Researcher: The target is a CorA family divalent cation transporter from Pseudomonadota, possibly just one domain of it, and the binder is a 64-residue minibinder.

Target: MTIIAAYYYNEGKRVREIRLDEHVELNENRSGFCWIALSEPTADELSAIQTTYNLHPLAIDNAMHPLCPPKLEVYNDELYVVAQTAELVGDRISYGKRAIFTGHNHLITVRHGNAGALGKLREQLEA

Starting design: SRRRRRLRRIARRAARVVRSFRRNPDLRRFFAILAKELLEQGVHDEESAEILSAIIELFEERFQ

Modelled complex:
């Protein structure tokens, strides 16, 4: 609970932290984007990103639920992806869901259950 | 199978979206890294693996 990351990146650098309801004005020709990572988000958190990034209501409804079939969908020139995760922790398998919204200037991830940290992604974003 | 045919149809639509990401190469690169990291951590089923692999192909192969 809930916010794991919320940053604006430009030209490979983390510029600053952002709020979920903060609209960052991005020029079409810029490489900047917002990375937001949520873990077991509240309805209010999902509503904030939906309003800020104009996310499709079907994708938001899907992202609210902990267990959904895997999917790849295109909504209004944006991608929505769901993967069901399974990680071996010791001798047990831990299950989860990862939902991903991506468009021209944002990468938003939502996780439910046990899903590993995005250490490699964070490292690349901060290199 | 019916699932694979559906995935191929959606992947073709996704290819058009990926072309619009050309103006943000960092975002394209980072999405591919995300998909690879999720595969490395482990997925529950074949469909999840197929979807993540399709994403990696879309964002790394560049359409020619």
């Amino acid at each position: 609970m809930t916010i794991i990351a919320a940053y604006y990146y430009n030209e490979g650098k983390r510029v600053r932290e952002i709020r979920l309801d903060e609209h960052v004005e991005l020029n079409e020709n810029r490489s900047g984007f917002c990375w937001i990572a949520l873990s077991e988000p509240t309805a209010d958190e999902l509503s904030a990103i939906q309003t800020t990034y104009n996310l499709h209501p079907l994708a938001i409804d899907n992202a609210m639920h902990p267990l959904c079939p895997p999917k790849l969908e295109v909504y209004n020139d944006e991608l929505y992806v769901v993967a069901q995760t399974a990680e071996l922790v010791g001798d047990r398998i831990s299950y989860g869901k990862r939902a991903i919204f991506t468009g021209h200037n944002h990468l938003i991830t939502v996780r439910h259950g046990n899903a590993g940290a995005l250490g490699k992604l964070r490292e690349q974003l901060e290199a | 199978s019916r699932r694979r045919r559906r995935l191929r149809r959606i992947a073709r639509r996704a290819a058009r979206v990926v072309r619009s990401f050309r103006r943000n190469p960092d975002l394209r690169r980072f999405f591919a890294i995300l998909a690879k990291e999720l595969l490395e951590q482990g997925v529950h089923d074949e469909e999840s693996a197929e979807i993540l692999s399709a994403i990696i192909e879309l964002f790394e192969e560049r359409f020619q």

How does it sit?

Modeller: Its three helices lie against the target's strands. The first runs along target L72 to L79, the second reaches target F33, I100 and L121, and the third covers target P70, V81 and A83. Every structure and effect here is a prediction, with no binding measurements behind it.

Researcher: The first mutant swaps binder E37→S and I51→M. E37 hydrogen-bonds to the target backbone around K120, and I51 rests on target P70, K71 and L72. Favourable or unfavourable?

Modeller: Unfavourable, as predicted. M51 adds target V81 and A83, but S37 holds nothing steadily, probably being too short to reach that backbone.

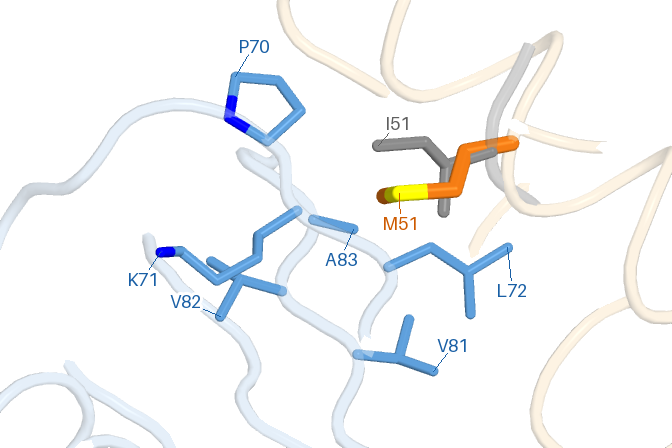
I51→M near target P70, L72 and V81, with the old side chain gray, the new one orange and target residues blue. Only one of the repeated predictions is pictured each time, with dashes for its possible hydrogen bonds; some don't hold up in repeat predictions, and the text doesn't count them.

Researcher: What is the verdict on F21→W, F30→A and L38→F? F21 meets target T102 to H104, F30 meets target F33, L121, Q124 and L125, and L38 meets target R98.

Modeller: Predicted binding is about flat. W21 adds target L79 and F38 adds target I100, while A30 loses target L121 and Q124. Gains and losses may cancel.

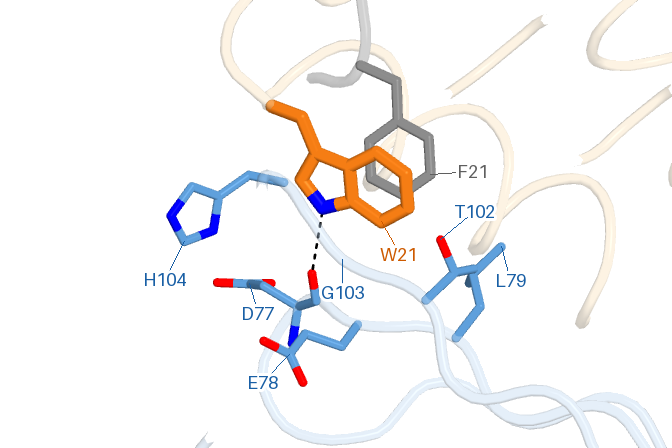
F21→W near target L79, T102 and H104.

Researcher: How would you categorise E37→Y with E40→Q? These replace E37's backbone bonds and E40's salt bridge to target K120.

Modeller: Affinity-neutral in the model. Y37 leans on target L121 and Q40 has no steady partner, so the salt bridge seems dispensable.

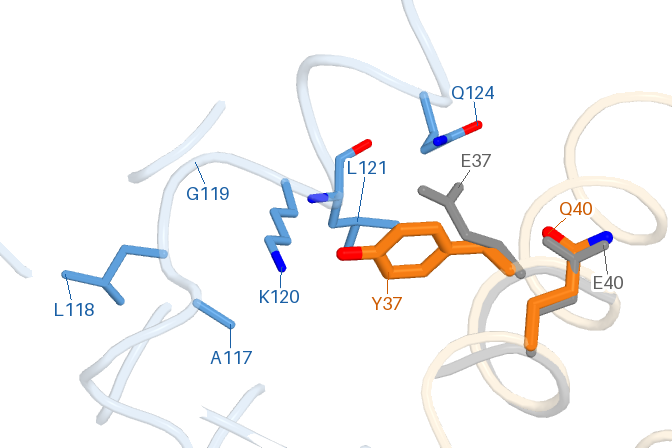
E37→Y and E40→Q near target K120 and L121.

Researcher: Are V18→M, R23→G and G42→S favourable? V18 has no steady contact, R23 grazes target E28, R30 and S31, and G42 pairs backbones with target A86.

Modeller: They are predicted favourable, and this becomes the running best. M18 reaches target L79, S42 hydrogen-bonds to the backbone of target Q84, and G23 remains peripheral. Either new contact could help, but neither is isolated.

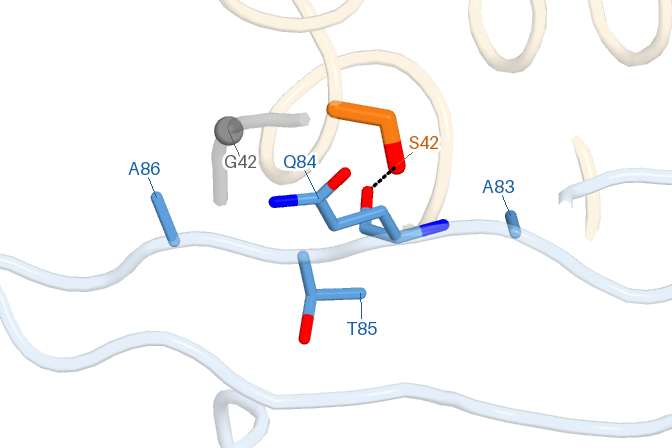
G42→S near target Q84 and A86.

Researcher: Your verdict on L34→D and Q41→E? L34 sits among target I100, L107, L118 and L121, and Q41 contacts target T85, A86, G116 and A117.

Modeller: Predicted binding drops sharply. Both acids form salt bridges with target R98, but these probably cannot repay the cost of burying D34's charge among hydrophobic side chains.

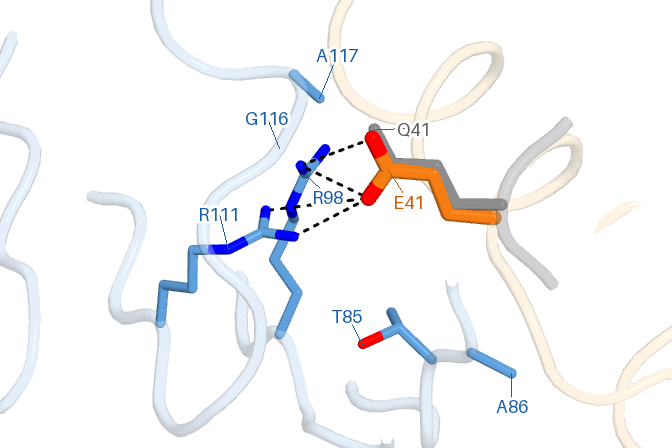
Q41→E near target T85, A86 and R98.

Researcher: Which category fits F21→W, L38→F and I51→T? F21 now touches only target G103, L38 touches target R98 and I100, and I51 spans target P70 to L72.

Modeller: Affinity-reducing, by prediction. W21 spreads onto target L79, T102 and H104, and F38 keeps both partners. T51 loses target L72, and a smaller, polar side chain may suit that patch poorly.

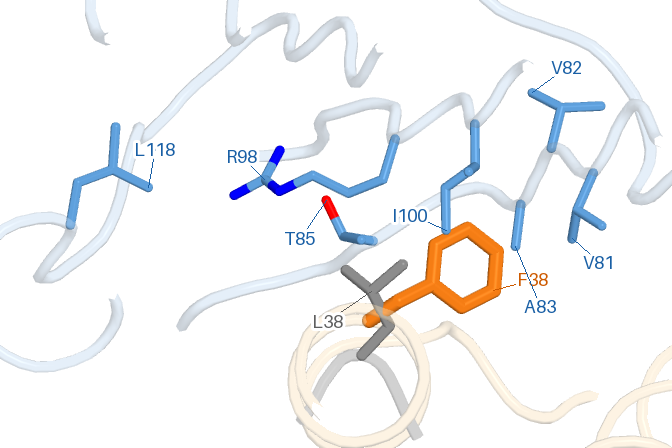
L38→F near target R98 and I100.

Researcher: Would L27→S, L34→R and L52→S be favourable? L27 lies on target F33, H104 and L107, L34 in the hydrophobic patch around target I100, and L52 on target A83.

Modeller: The prediction is strongly unfavourable. No reliable bound arrangement emerges, so contacts cannot explain it. Losing three leucines could undermine both interface and fold.

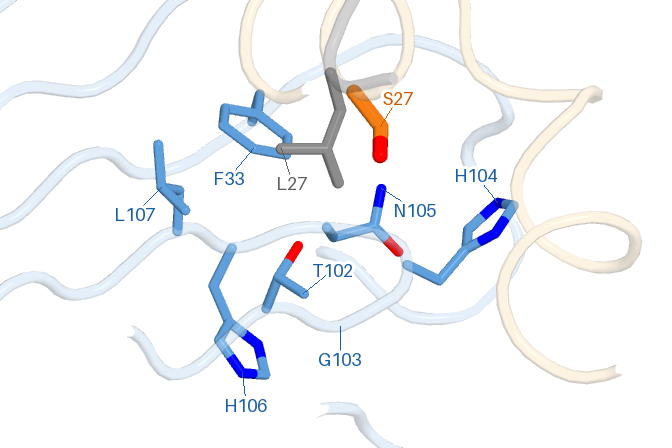
L27→S near target F33, H104 and L107.

Researcher: What about just F21→W and L38→F, with F21 on target G103 and L38 on target R98 and I100?

Modeller: Predicted binding goes up, giving a new running best. W21 covers target L79 and T102, and F38 keeps its partners, so larger rings probably fill the space better. This also singles out I51→T as the liability in the earlier combination.

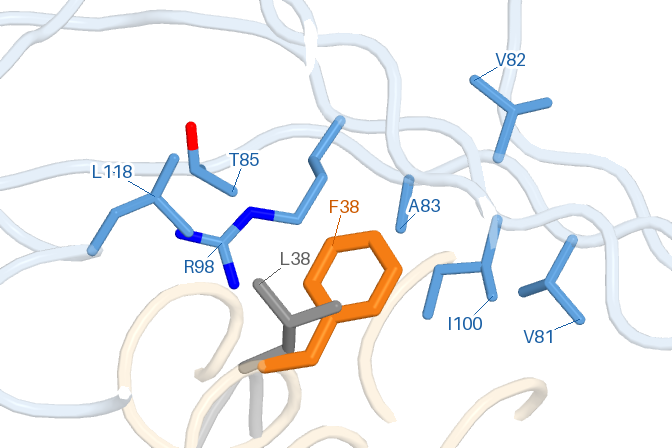
L38→F beside target R98 and I100.

Researcher: Categorise D26→N with R29→Y. D26 hydrogen-bonds to the backbone of target E11 and G12, and R29 to that of target L125.

Modeller: Affinity-reducing in the model. N26 stays close without those bonds, and Y29 finds no lasting partner. The lost polar anchoring may be responsible.

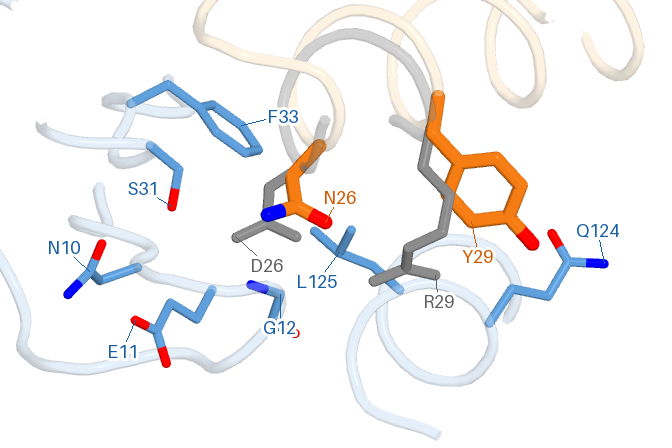
D26→N and R29→Y near target E11, G12 and L125.

Researcher: Are I10→V and F31→V favourable? I10 rests on target L72 and E73, and F31 on target L79 and T102.

Modeller: The pair is predicted favourable and joins the running best. V10 keeps its partners, V31 meets target L107, and binder W21 gains a hydrogen bond to the backbone of target D77. Less bulk may let neighbours settle.

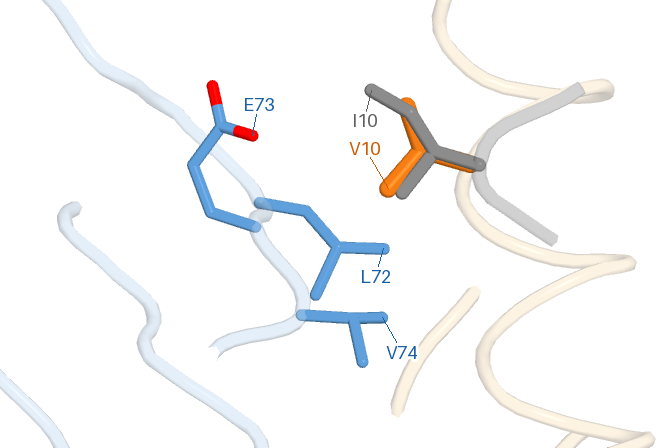
I10→V near target L72 and E73.

Researcher: Your verdict on A14→L, H44→M and D45→E? A14 touches target L79. H44 hydrogen-bonds to target Q84 and lies against target T85, A86 and Y95, while D45 also touches target Q84.

Modeller: Computed binding falls steeply. All three replacements merely brush the target. Leucine may crowd a tight spot, and methionine cannot reproduce histidine's side-chain hydrogen bonding.

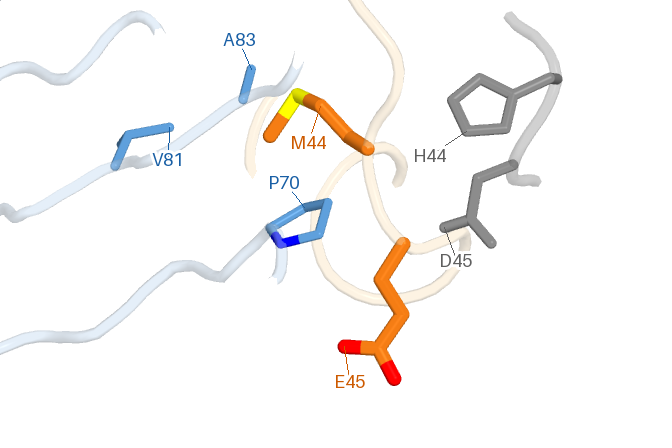
H44→M and D45→E near target P70 and A83, with the old binder laid onto the new pose.

Researcher: How do you class F38→Y and E47→S? F38 lies on target R98 and I100, and E47 on target P70.

Modeller: Predicted affinity-neutral. The contacts persist, suggesting room for a hydroxyl at 38 and little need for charge at 47.

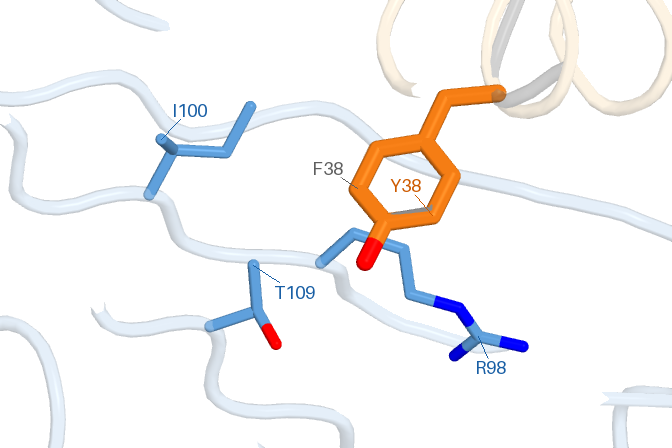
F38→Y near target R98 and I100.

Researcher: Favourable or unfavourable for L27→F and F59→H? L27 touches target F33 and H104 to H106, and F59 touches target L79 and T102.

Modeller: Very unfavourable, the model says. F27 keeps the same partners, while H59 loses its hold. The more polar ring is a plausible cause, though crowding at 27 could contribute.

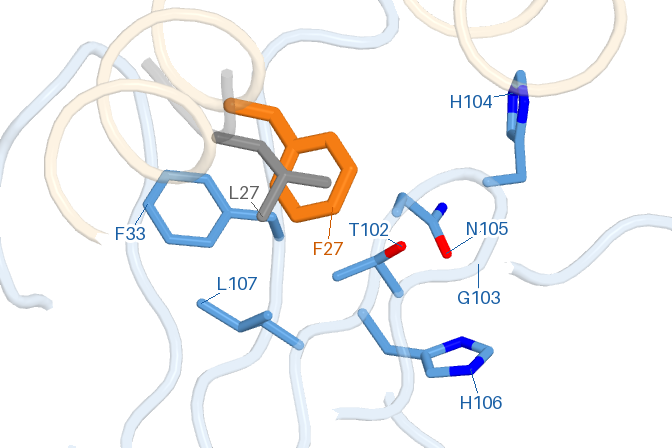
L27→F near target F33, H104 and H106.

Researcher: And the verdict on I51→V with F59→L? I51 now touches target P70 and K71, and F59 still touches target L79 and T102.

Modeller: Predicted binding goes far down. V51 keeps its partners and adds target L72, but L59 comes away. Both replacements at 59 lose contact, suggesting that phenylalanine's size and hydrophobicity matter together.

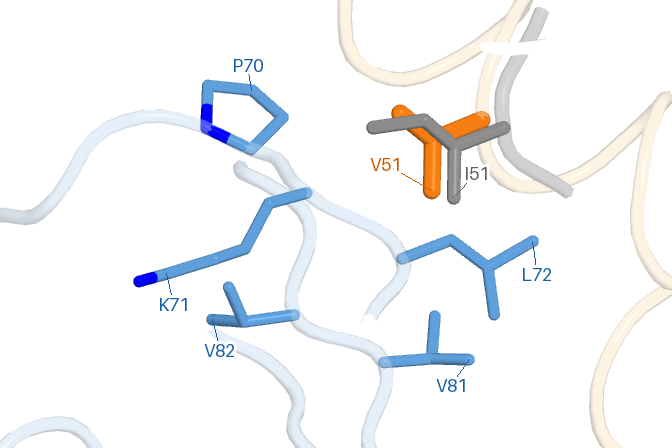
I51→V near target P70, K71 and L72.

Researcher: Categorise I51→T with L52→M, where I51 meets target P70 and K71, and L52 meets target A83.

Modeller: Strongly affinity-reducing, by prediction. T51 retains only target P70, which M52 now touches alongside target A83. Threonine again seems a poor fit, though methionine may share the blame.

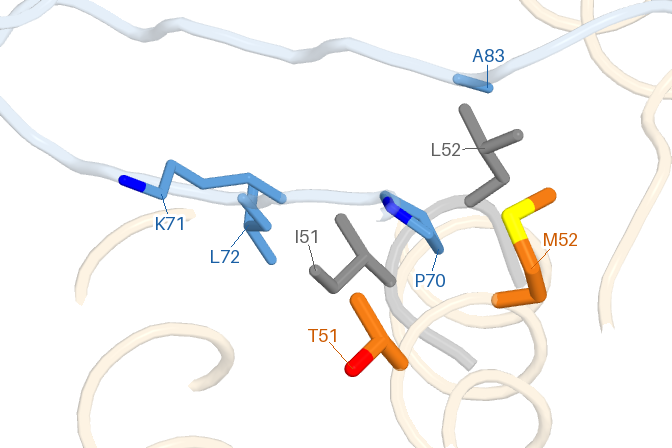
I51→T and L52→M near target P70, K71 and A83, with the old binder laid onto the new pose.

Researcher: Are G23→R, D26→P and I55→L favourable? G23 skims target R30, D26 bonds to the backbone of target G12, and I55 contacts target L72 and V81.

Modeller: Neither way; the prediction looks neutral. R23 stays peripheral, P26 moves to target S31, and L55 keeps target V81. D26's bond therefore seems inessential, perhaps because proline suits the start of a helix.

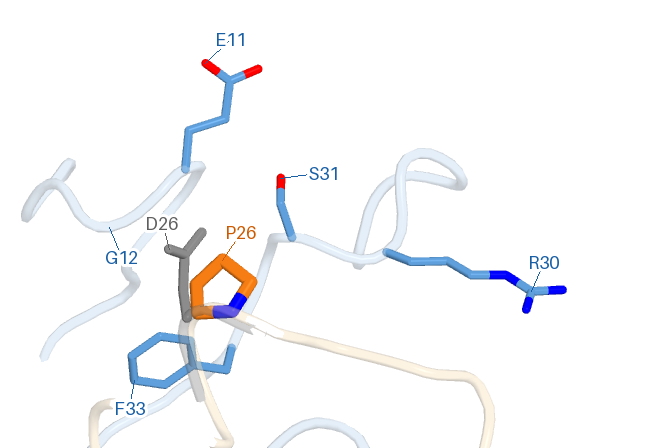
D26→P near target G12 and S31.

Researcher: Your verdict on R29→W and F30→M? R29 bonds to the backbone of target L125, and F30 nestles against target Y9, F33 and L125.

Modeller: Predicted binding drops heavily. W29 turns to target G12 and F33, while M30 keeps only target F33. Since the earlier mutant with alanine at 30 held level, losing arginine's bond may matter here, as with Y29.

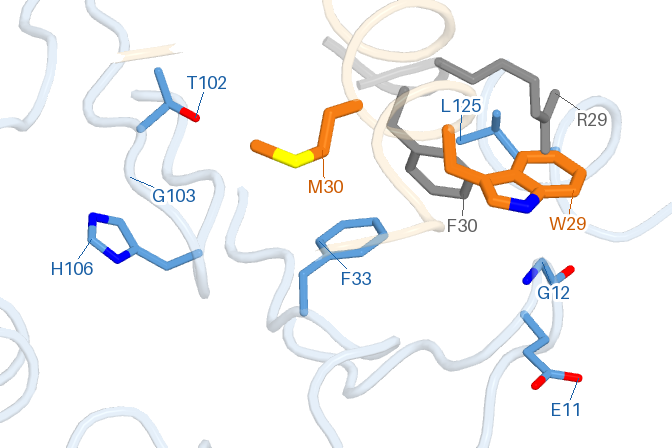
R29→W and F30→M near target G12, F33 and L125.

Researcher: Which design is best overall?

Modeller: The one carrying I10→V, V18→M, F21→W, R23→G, F31→V, L38→F and G42→S. Its interface is confidently modelled, and it is predicted to bind far better than the start.

Final design: SRRRRRLRRVARRAARVMRSWRGNPDLRRFVAILAKEFLEQSVHDEESAEILSAIIELFEERFQ

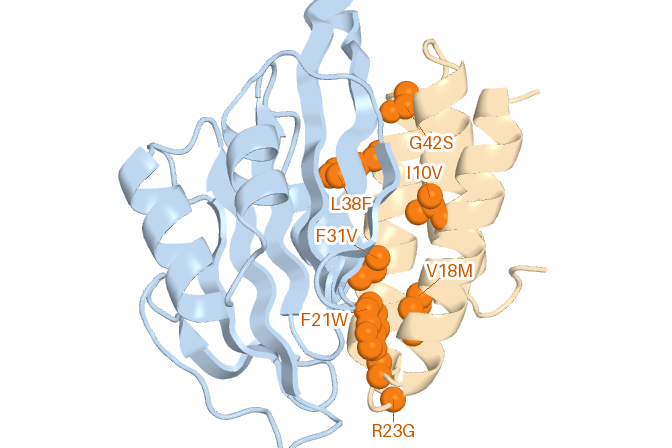
The final complex, with the target pale blue, the binder pale orange and changed side chains as orange spheres.

Researcher: What does this target want from a binder?

Modeller: The predictions favour broad hydrophobic coverage, though most swaps come in groups, leaving individual roles uncertain. On the binder, they favour tryptophan at 21 and phenylalanine at 59 over target L79 and T102, an aromatic at 38 against target R98 and I100, leucines at 27, 34 and 52, and isoleucine at 51 by target P70. Smaller residues suit 10, 14 and 31.

At the edges, they favour hydrogen bonders: R29 towards target L125, and S42 and H44 towards target Q84. Binder positions 23, 40 and 47 look tolerant. The predictions argue against charge at 34, even with a salt bridge on offer, threonine at 51, aromatics at 29, and smaller or more polar residues at 59.